Editing a nanobody against a YgiT-type zinc finger domain protein

The target is a YgiT-type zinc finger domain protein from Pseudomonadota.

Target sequence: MQKCEICGGREFRQEEVDDVFRVGSRYVLVEHIPATVCVQCGERSFDAATAESLRKRLNEGEQRSARKVELEVFAY

Starting nanobody, numbered sequentially along the chain: QVQLVESGGGLVQAGGSLRLSCAASGSFFVFGTVGWYRQAPGKERELVAAISSDGDTKYADSVKGRFTISRDNAKNTVYLQMNSLKPEDTAVYYCNFELDILSVRRGGPTNYWGKGTPVTVSS

Modelled complex:
Amino acid sequence: MQKCEICGGREFRQEEVDDVFRVGSRYVLVEHIPATVCVQCGERSFDAATAESLRKRLNEGEQRSARKVELEVFAY
Amino acid sequence: QVQLVESGGGLVQAGGSLRLSCAASGSFFVFGTVGWYRQAPGKERELVAAISSDGDTKYADSVKGRFTISRDNAKNTVYLQMNSLKPEDTAVYYCNFELDILSVRRGGPTNYWGKGTPVTVSS
């Protein structure tokens, strides 16, 4: 039986998640990532194929067809 | 989230070969640079070889042409093939992992070290 590596929970759900990745000086939003999510603590994990696809796409640099979004930046 | 286990060390005669492995756990292994470092008694730990998440490699001058680093992302493993070993290669070899691609939602360390695997090269 699979256990969550963070909290030890044994219940998981499969869902698509969004995440922001920092690669060098770039921030990249990736939407609809297939993930396994721990029901107890919300920890996300990606299977090997998903992680490899993310690695390849994120290391390719700027995507010509990617849409852009604006983020507010506050200095604290 | 990332645990590193080195293996493949041991005793070998000069001119021989060893293959070190660094096996990692966790879904983020492919997002980082893996490096092999070594430390001989009384000396500072030094970089031997590294391979980035993008596959770029880097070698210390003292091992170029003799050592080859490679990675198998399907097995979450990085290898160091050490050929033409010399007594001066004797050291404890450590695996290091440093994230290159960081999820902003992820907390925790971005740098991890293994416990090391000893290599002895006899004359």
């Amino acid at each position: 039986m699979q256990k969550c590596e963070i909290c030890g929970g044994r219940e998981f759900r499969q869902e698509e998640v969004d995440d922001v990745f920092r690669v060098g000086s770039r921030y990249v939003l990736v939407e609809h990532i297939p993930a396994t999510v721990c029901v107890q603590c919300g920890e996300r994990s990606f299977d090997a194929a998903t992680a490899e696809s993310l690695r390849k796409r994120l290391n390719e640099g700027e995507q010509r067809s990617a849409r852009k979004v604006e983020l507010e930046v506050f200095a604290y | 989230q990332v645990q590193l286990v080195e293996s493949g060390g041991g005793l070998v005669q000069a001119g021989g070969s060893l293959r070190l492995s660094c096996a990692a756990s966790g879904s983020f292994f492919v997002f980082g640079t893996v490096g092999w470092y070594r430390q001989a008694p009384g000396k500072e730990r030094e970089l031997v070889a590294a391979i980035s998440s993008d596959g770029d490699t880097k070698y210390a001058d003292s091992v170029k042409g003799r050592f080859t680093i490679s990675r198998d992302n399907a097995k979450n493993t990085v290898y160091l093939q050490m050929n033409s070993l010399k007594p001066e290669d004797t050291a404890v070899y450590y695996c290091n992992f440093e994230l290159d691609i960081l999820s902003v939602r992820r907390g925790g360390p971005t740098n991890y070290w293994g416990k090391g695997t000893p290599v002895t090269v006899s004359s």

Every structure and effect described here comes from computational prediction rather than measurement.

Design 1. With the starting nanobody as the template, the edit I to N at position 101, in CDR3, is predicted to diminish binding greatly. Isoleucine rests against target F21, V23, R55 and L58, whereas the asparagine variant cannot be placed reliably. A polar amide probably suits this largely hydrophobic patch poorly. The template is unchanged.

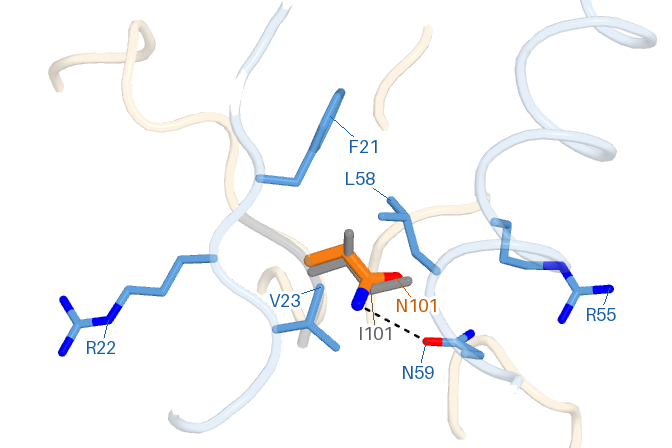
I to N at position 101 near target F21, V23, R55 and L58, with the old side chain gray, the new one orange and the target blue. These views use one predicted model apiece and draw its polar contacts as dashes; the text counts only contacts that most of the models share.

Design 2. F to V at position 31, in CDR1, is expected to reduce affinity sharply. The ring lies against A51, L54 and R55 on a target helix, and without it the binding arrangement is uncertain. Valine is also hydrophobic, so its shortcoming is probably size or shape. F31 stays.

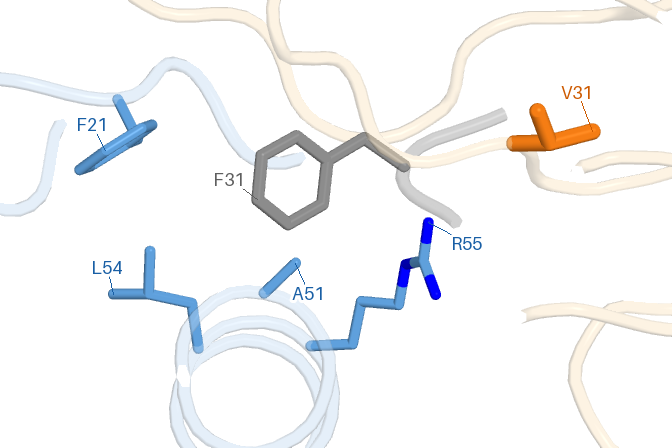
F to V at position 31, beside target A51, L54 and R55.

Design 3. Changing I to F at position 101 is predicted to diminish binding. No dependable pose emerges, so the new contacts are unknown. The space among target F21, V23, R55 and L58 may fit a compact, branched side chain better than a broad ring. The template keeps isoleucine.

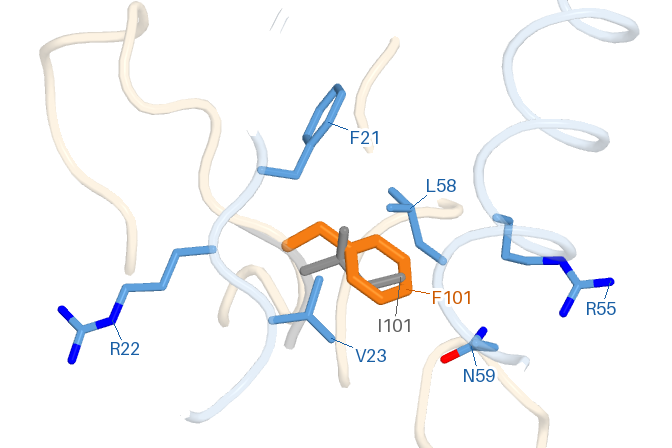
I to F at position 101, among target F21, V23, R55 and L58.

Design 4. Together, D to N at position 100 and I to F at position 101 are expected to reduce affinity greatly. Binder D100 only grazes target R22, V23 and G24, and the edited complex is again uncertain. The drop exceeds that in design 3, suggesting an added cost at position 100. Neither edit is kept.

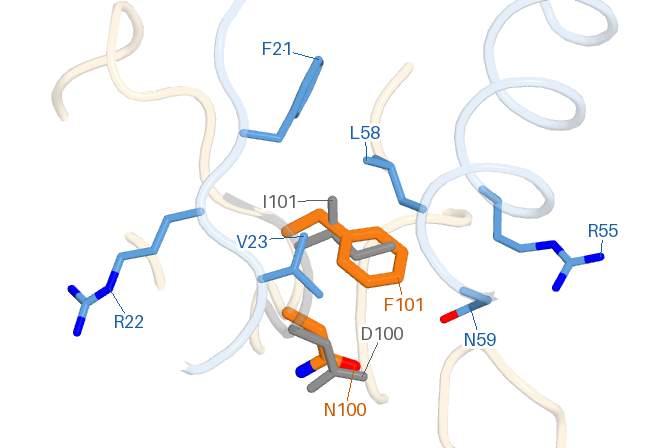
D to N at position 100 and I to F at position 101, with target F21, R22, V23 and L58.

Design 5. S to W at position 27, in CDR1, and D to S at position 54, in CDR2, are predicted to boost binding. Serine 27 touches target F46, and the broader tryptophan covers S45 as well. Position 54 stays against target N59. Elsewhere, binder F31 reaches target F21, and the backbones of binder S53 and G107 gain hydrogen bonds to target N59 and E43, respectively, while binder V104 leaves target Y27. Extra buried surface may help, but the edits' contributions cannot be separated. This becomes the template.

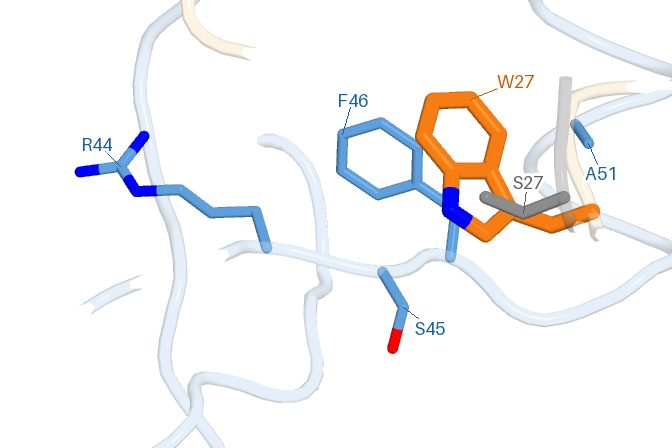
S to W at position 27, near target S45 and F46.

Design 6. R to Y at position 105, in CDR3, is expected to enhance affinity. Both side chains lie against target D19 and R44, but arginine puts its positive charge close to that of R44. Tyrosine plausibly relieves the repulsion while preserving the packing. The edit joins the template.

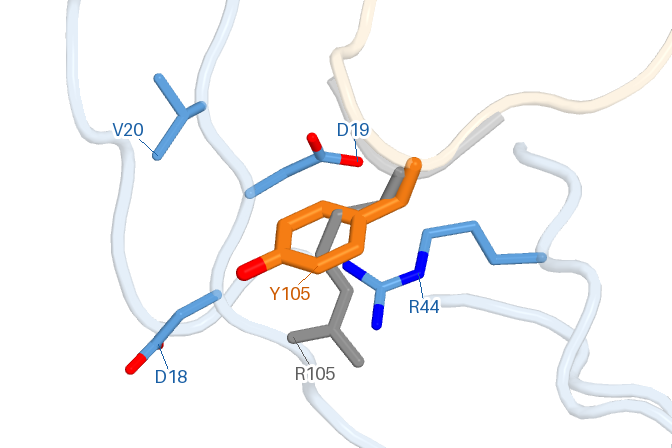
R to Y at position 105, beside target D19 and R44.

Design 7. V to I at position 30 with L to F at position 102 leaves predicted binding about the same. Isoleucine adds target E52 to valine's contacts with A51 and R55. Phenylalanine keeps the backbone hydrogen bond to target R22 and also leans on that residue. Additional contact need not bring an advantage, and the template stands.

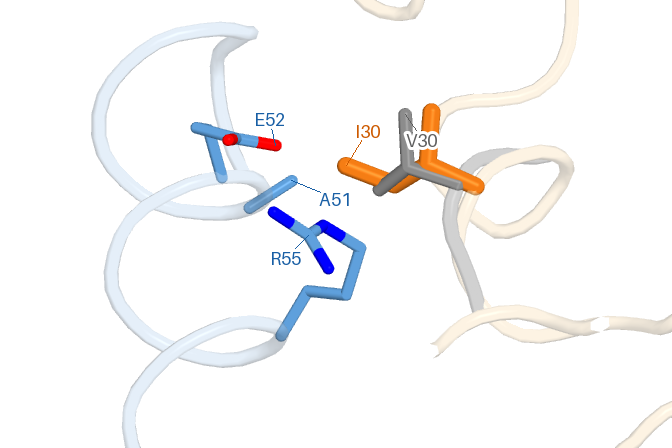
V to I at position 30, near target A51, E52 and R55.

Design 8. On its own, D to N at position 100 is predicted to diminish binding. Either residue only brushes target R22, V23 and G24, so local contacts do not explain the result. Binder G107 loses its backbone hydrogen bond to target E43, hinting that aspartate helps position CDR3. D100 is retained.

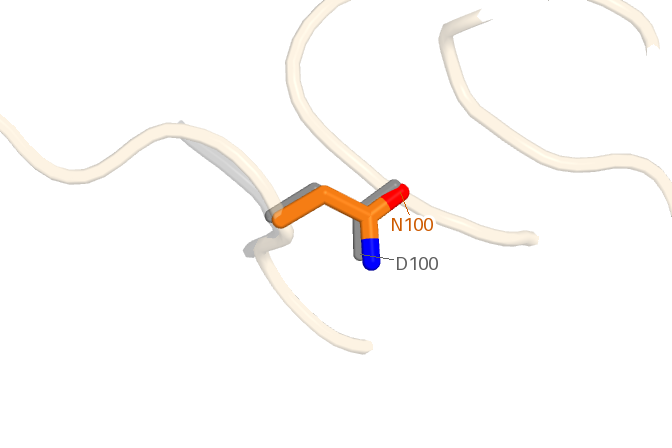
D to N at position 100, with no target residue close enough to be drawn.

Design 9. S to K at position 103 is expected to reduce affinity greatly. Serine hydrogen-bonds to target D19 and touches F21; lysine forms a salt bridge with D19 and extends to F46. Despite some new packing by binder L102 and V104, binder Y105 loses target D19 and R44, and binder G107 loses its bond to target E43. The long side chain seems to displace the loop, outweighing an attractive charge pair. Serine stays.

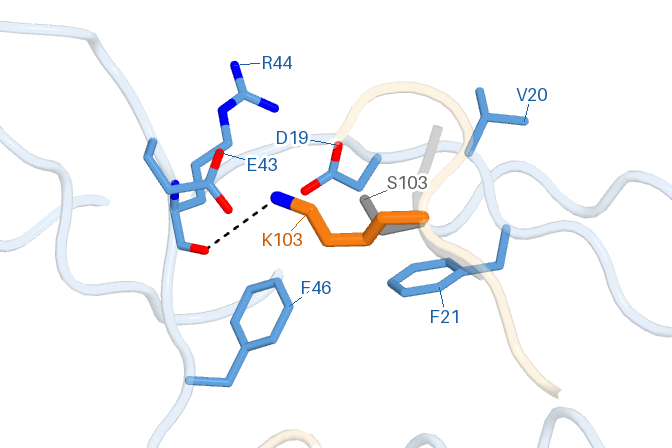
S to K at position 103, with target D19, F21 and F46.

Design 10. The edit G to K at position 107, in CDR3, is predicted to boost binding. Glycine's backbone hydrogen bond to target E43 gives way to lysine packing against I6 and E43. The new salt bridge to E43 comes from neighboring binder R106, and binder V104 regains target Y27. The benefit may therefore come partly from resettling the loop. This is the new template.

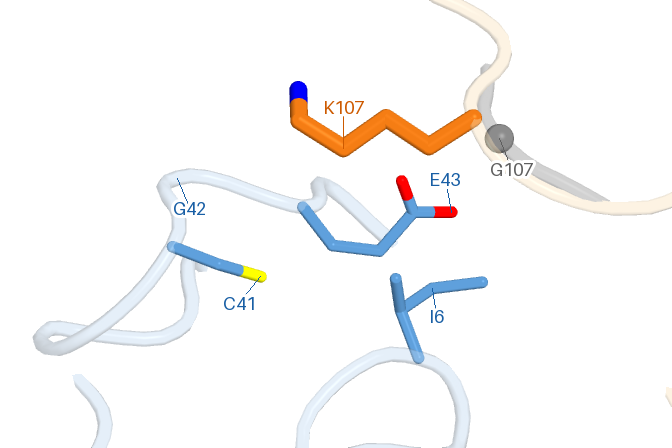
G to K at position 107, near target I6 and E43.

Design 11. Combining I to L at position 101 with Y to V at position 105 is expected to reduce affinity. Leucine keeps target V23, R55 and L58 but trades F21 for N59, while valine keeps target R44 and loses D19. Binder R106 also loses its salt bridge. Either altered fit could be responsible, and both edits are dropped.

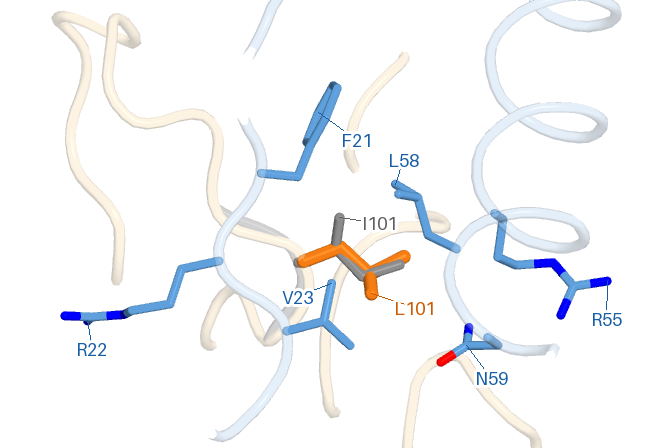
I to L at position 101, with target F21, V23, L58 and N59.

Design 12. I to R at position 101 and L to W at position 102 are predicted to diminish binding severely. Arginine hydrogen-bonds to target N59 and keeps V23, but gives up F21, R55 and L58. Binder S53 loses a hydrogen bond to that same N59. Tryptophan preserves the backbone bond to target R22 and rests against it. Lost hydrophobic packing at 101 is the likelier cause, though the pair cannot prove it. The template holds.

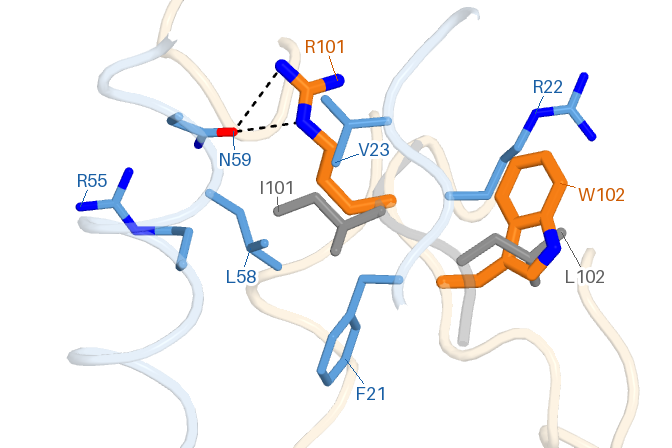
I to R at position 101 and L to W at position 102, near target F21, R22, V23 and N59.

Design 13. F to I at position 31, paired with Y to L at position 105, is expected to reduce affinity. Isoleucine keeps target R55 but misses F21, A51 and L54, and leucine keeps target D19 but misses R44. Binder S53 and I101 also stop packing against target R55. Each ring appears to span more surface than its replacement, although the blame cannot be divided. Both rings stay.

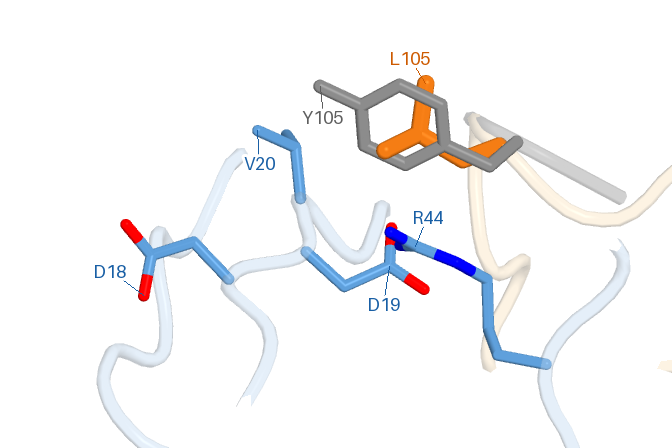
Y to L at position 105, beside target D19 and R44.

Design 14. S to T at position 103 is predicted to diminish binding. Threonine keeps the hydrogen bond to target D19 and the contact with F21. Other contacts shift, with binder F31 losing target A51 and binder V104 losing target Y27. Even an added methyl group may disturb the fit here, so serine remains.

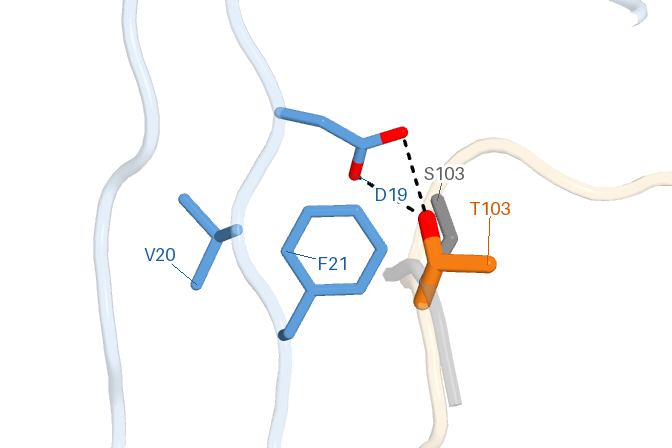
S to T at position 103, near target D19 and F21.

Design 15. With S to Y at position 103 and K to R at position 107, affinity is expected to fall steeply. Tyrosine still hydrogen-bonds to target D19 and touches F21. Arginine gives up target I6, bonds to the backbone of C41 and takes over the E43 salt bridge from binder R106. Binder F31 again loses target A51. Crowding at 103 would fit designs 9 and 14, but arginine may contribute. Neither edit is carried forward.

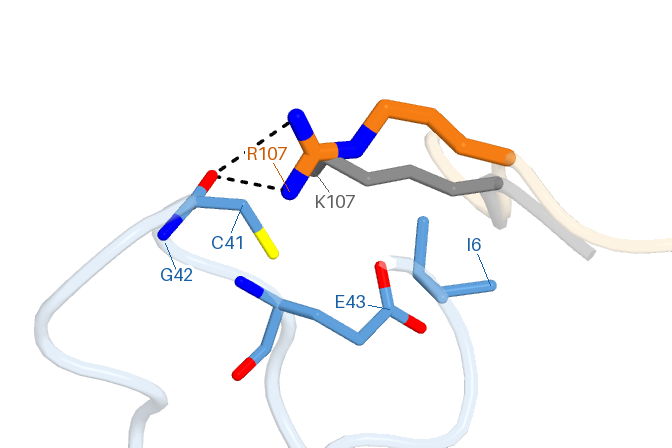
K to R at position 107, with target I6, C41 and E43.

Design 16. L to R at position 102 and V to S at position 104 are predicted to leave binding roughly unchanged. Their backbone hydrogen bonds, to target R22 and V20 respectively, persist. Serine loses target Y27 but adds hydrogen bonds to D19 and the V20 backbone, while the salt bridge to target E43 passes from binder R106 to K107. Backbone pairing may matter more here than side-chain identity. The template is kept.

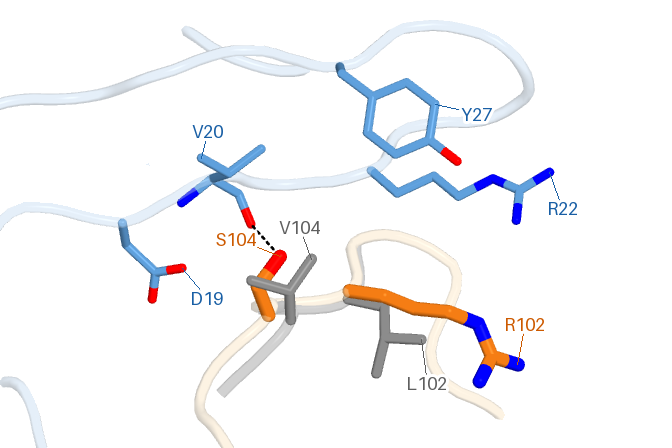
L to R at position 102 and V to S at position 104, with target D19, V20, R22 and Y27.

The best overall is design 10, which carries S to W at position 27, D to S at position 54, R to Y at position 105 and G to K at position 107. Its interface is confidently modelled, and together these edits are expected to enhance affinity greatly over the starting nanobody.

Final sequence: QVQLVESGGGLVQAGGSLRLSCAASGWFFVFGTVGWYRQAPGKERELVAAISSSGDTKYADSVKGRFTISRDNAKNTVYLQMNSLKPEDTAVYYCNFELDILSVYRKGPTNYWGKGTPVTVSS

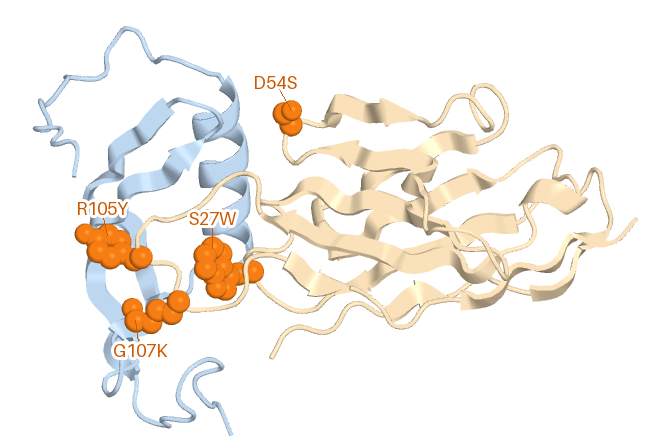
The final complex, with the target pale blue, the binder pale orange and the side chains that differ from the start as orange spheres.

The predictions favor a binder that covers the patch formed by target F21, V23, L54, R55 and L58, using isoleucine at 101 and an aromatic ring at 31. Alongside it, binder positions 102 and 104 pair with the target strand through their backbones and appear to tolerate different side chains. Position 103 does best with a small serine bonding to target D19, and position 100 with aspartate, despite its slight contact.

Around this core, the predictions favor tyrosine at 105 against target D19 and R44, lysine at 107 against target I6 and E43, and, as a pair, tryptophan at 27 and serine at 54. Binder S53 and N73 supply hydrogen bonds to target N59 and E52, respectively. The changes to avoid are polar or bulky replacements at 101, smaller side chains at 31, anything larger than serine at 103, and a positive charge at 105 beside target R44.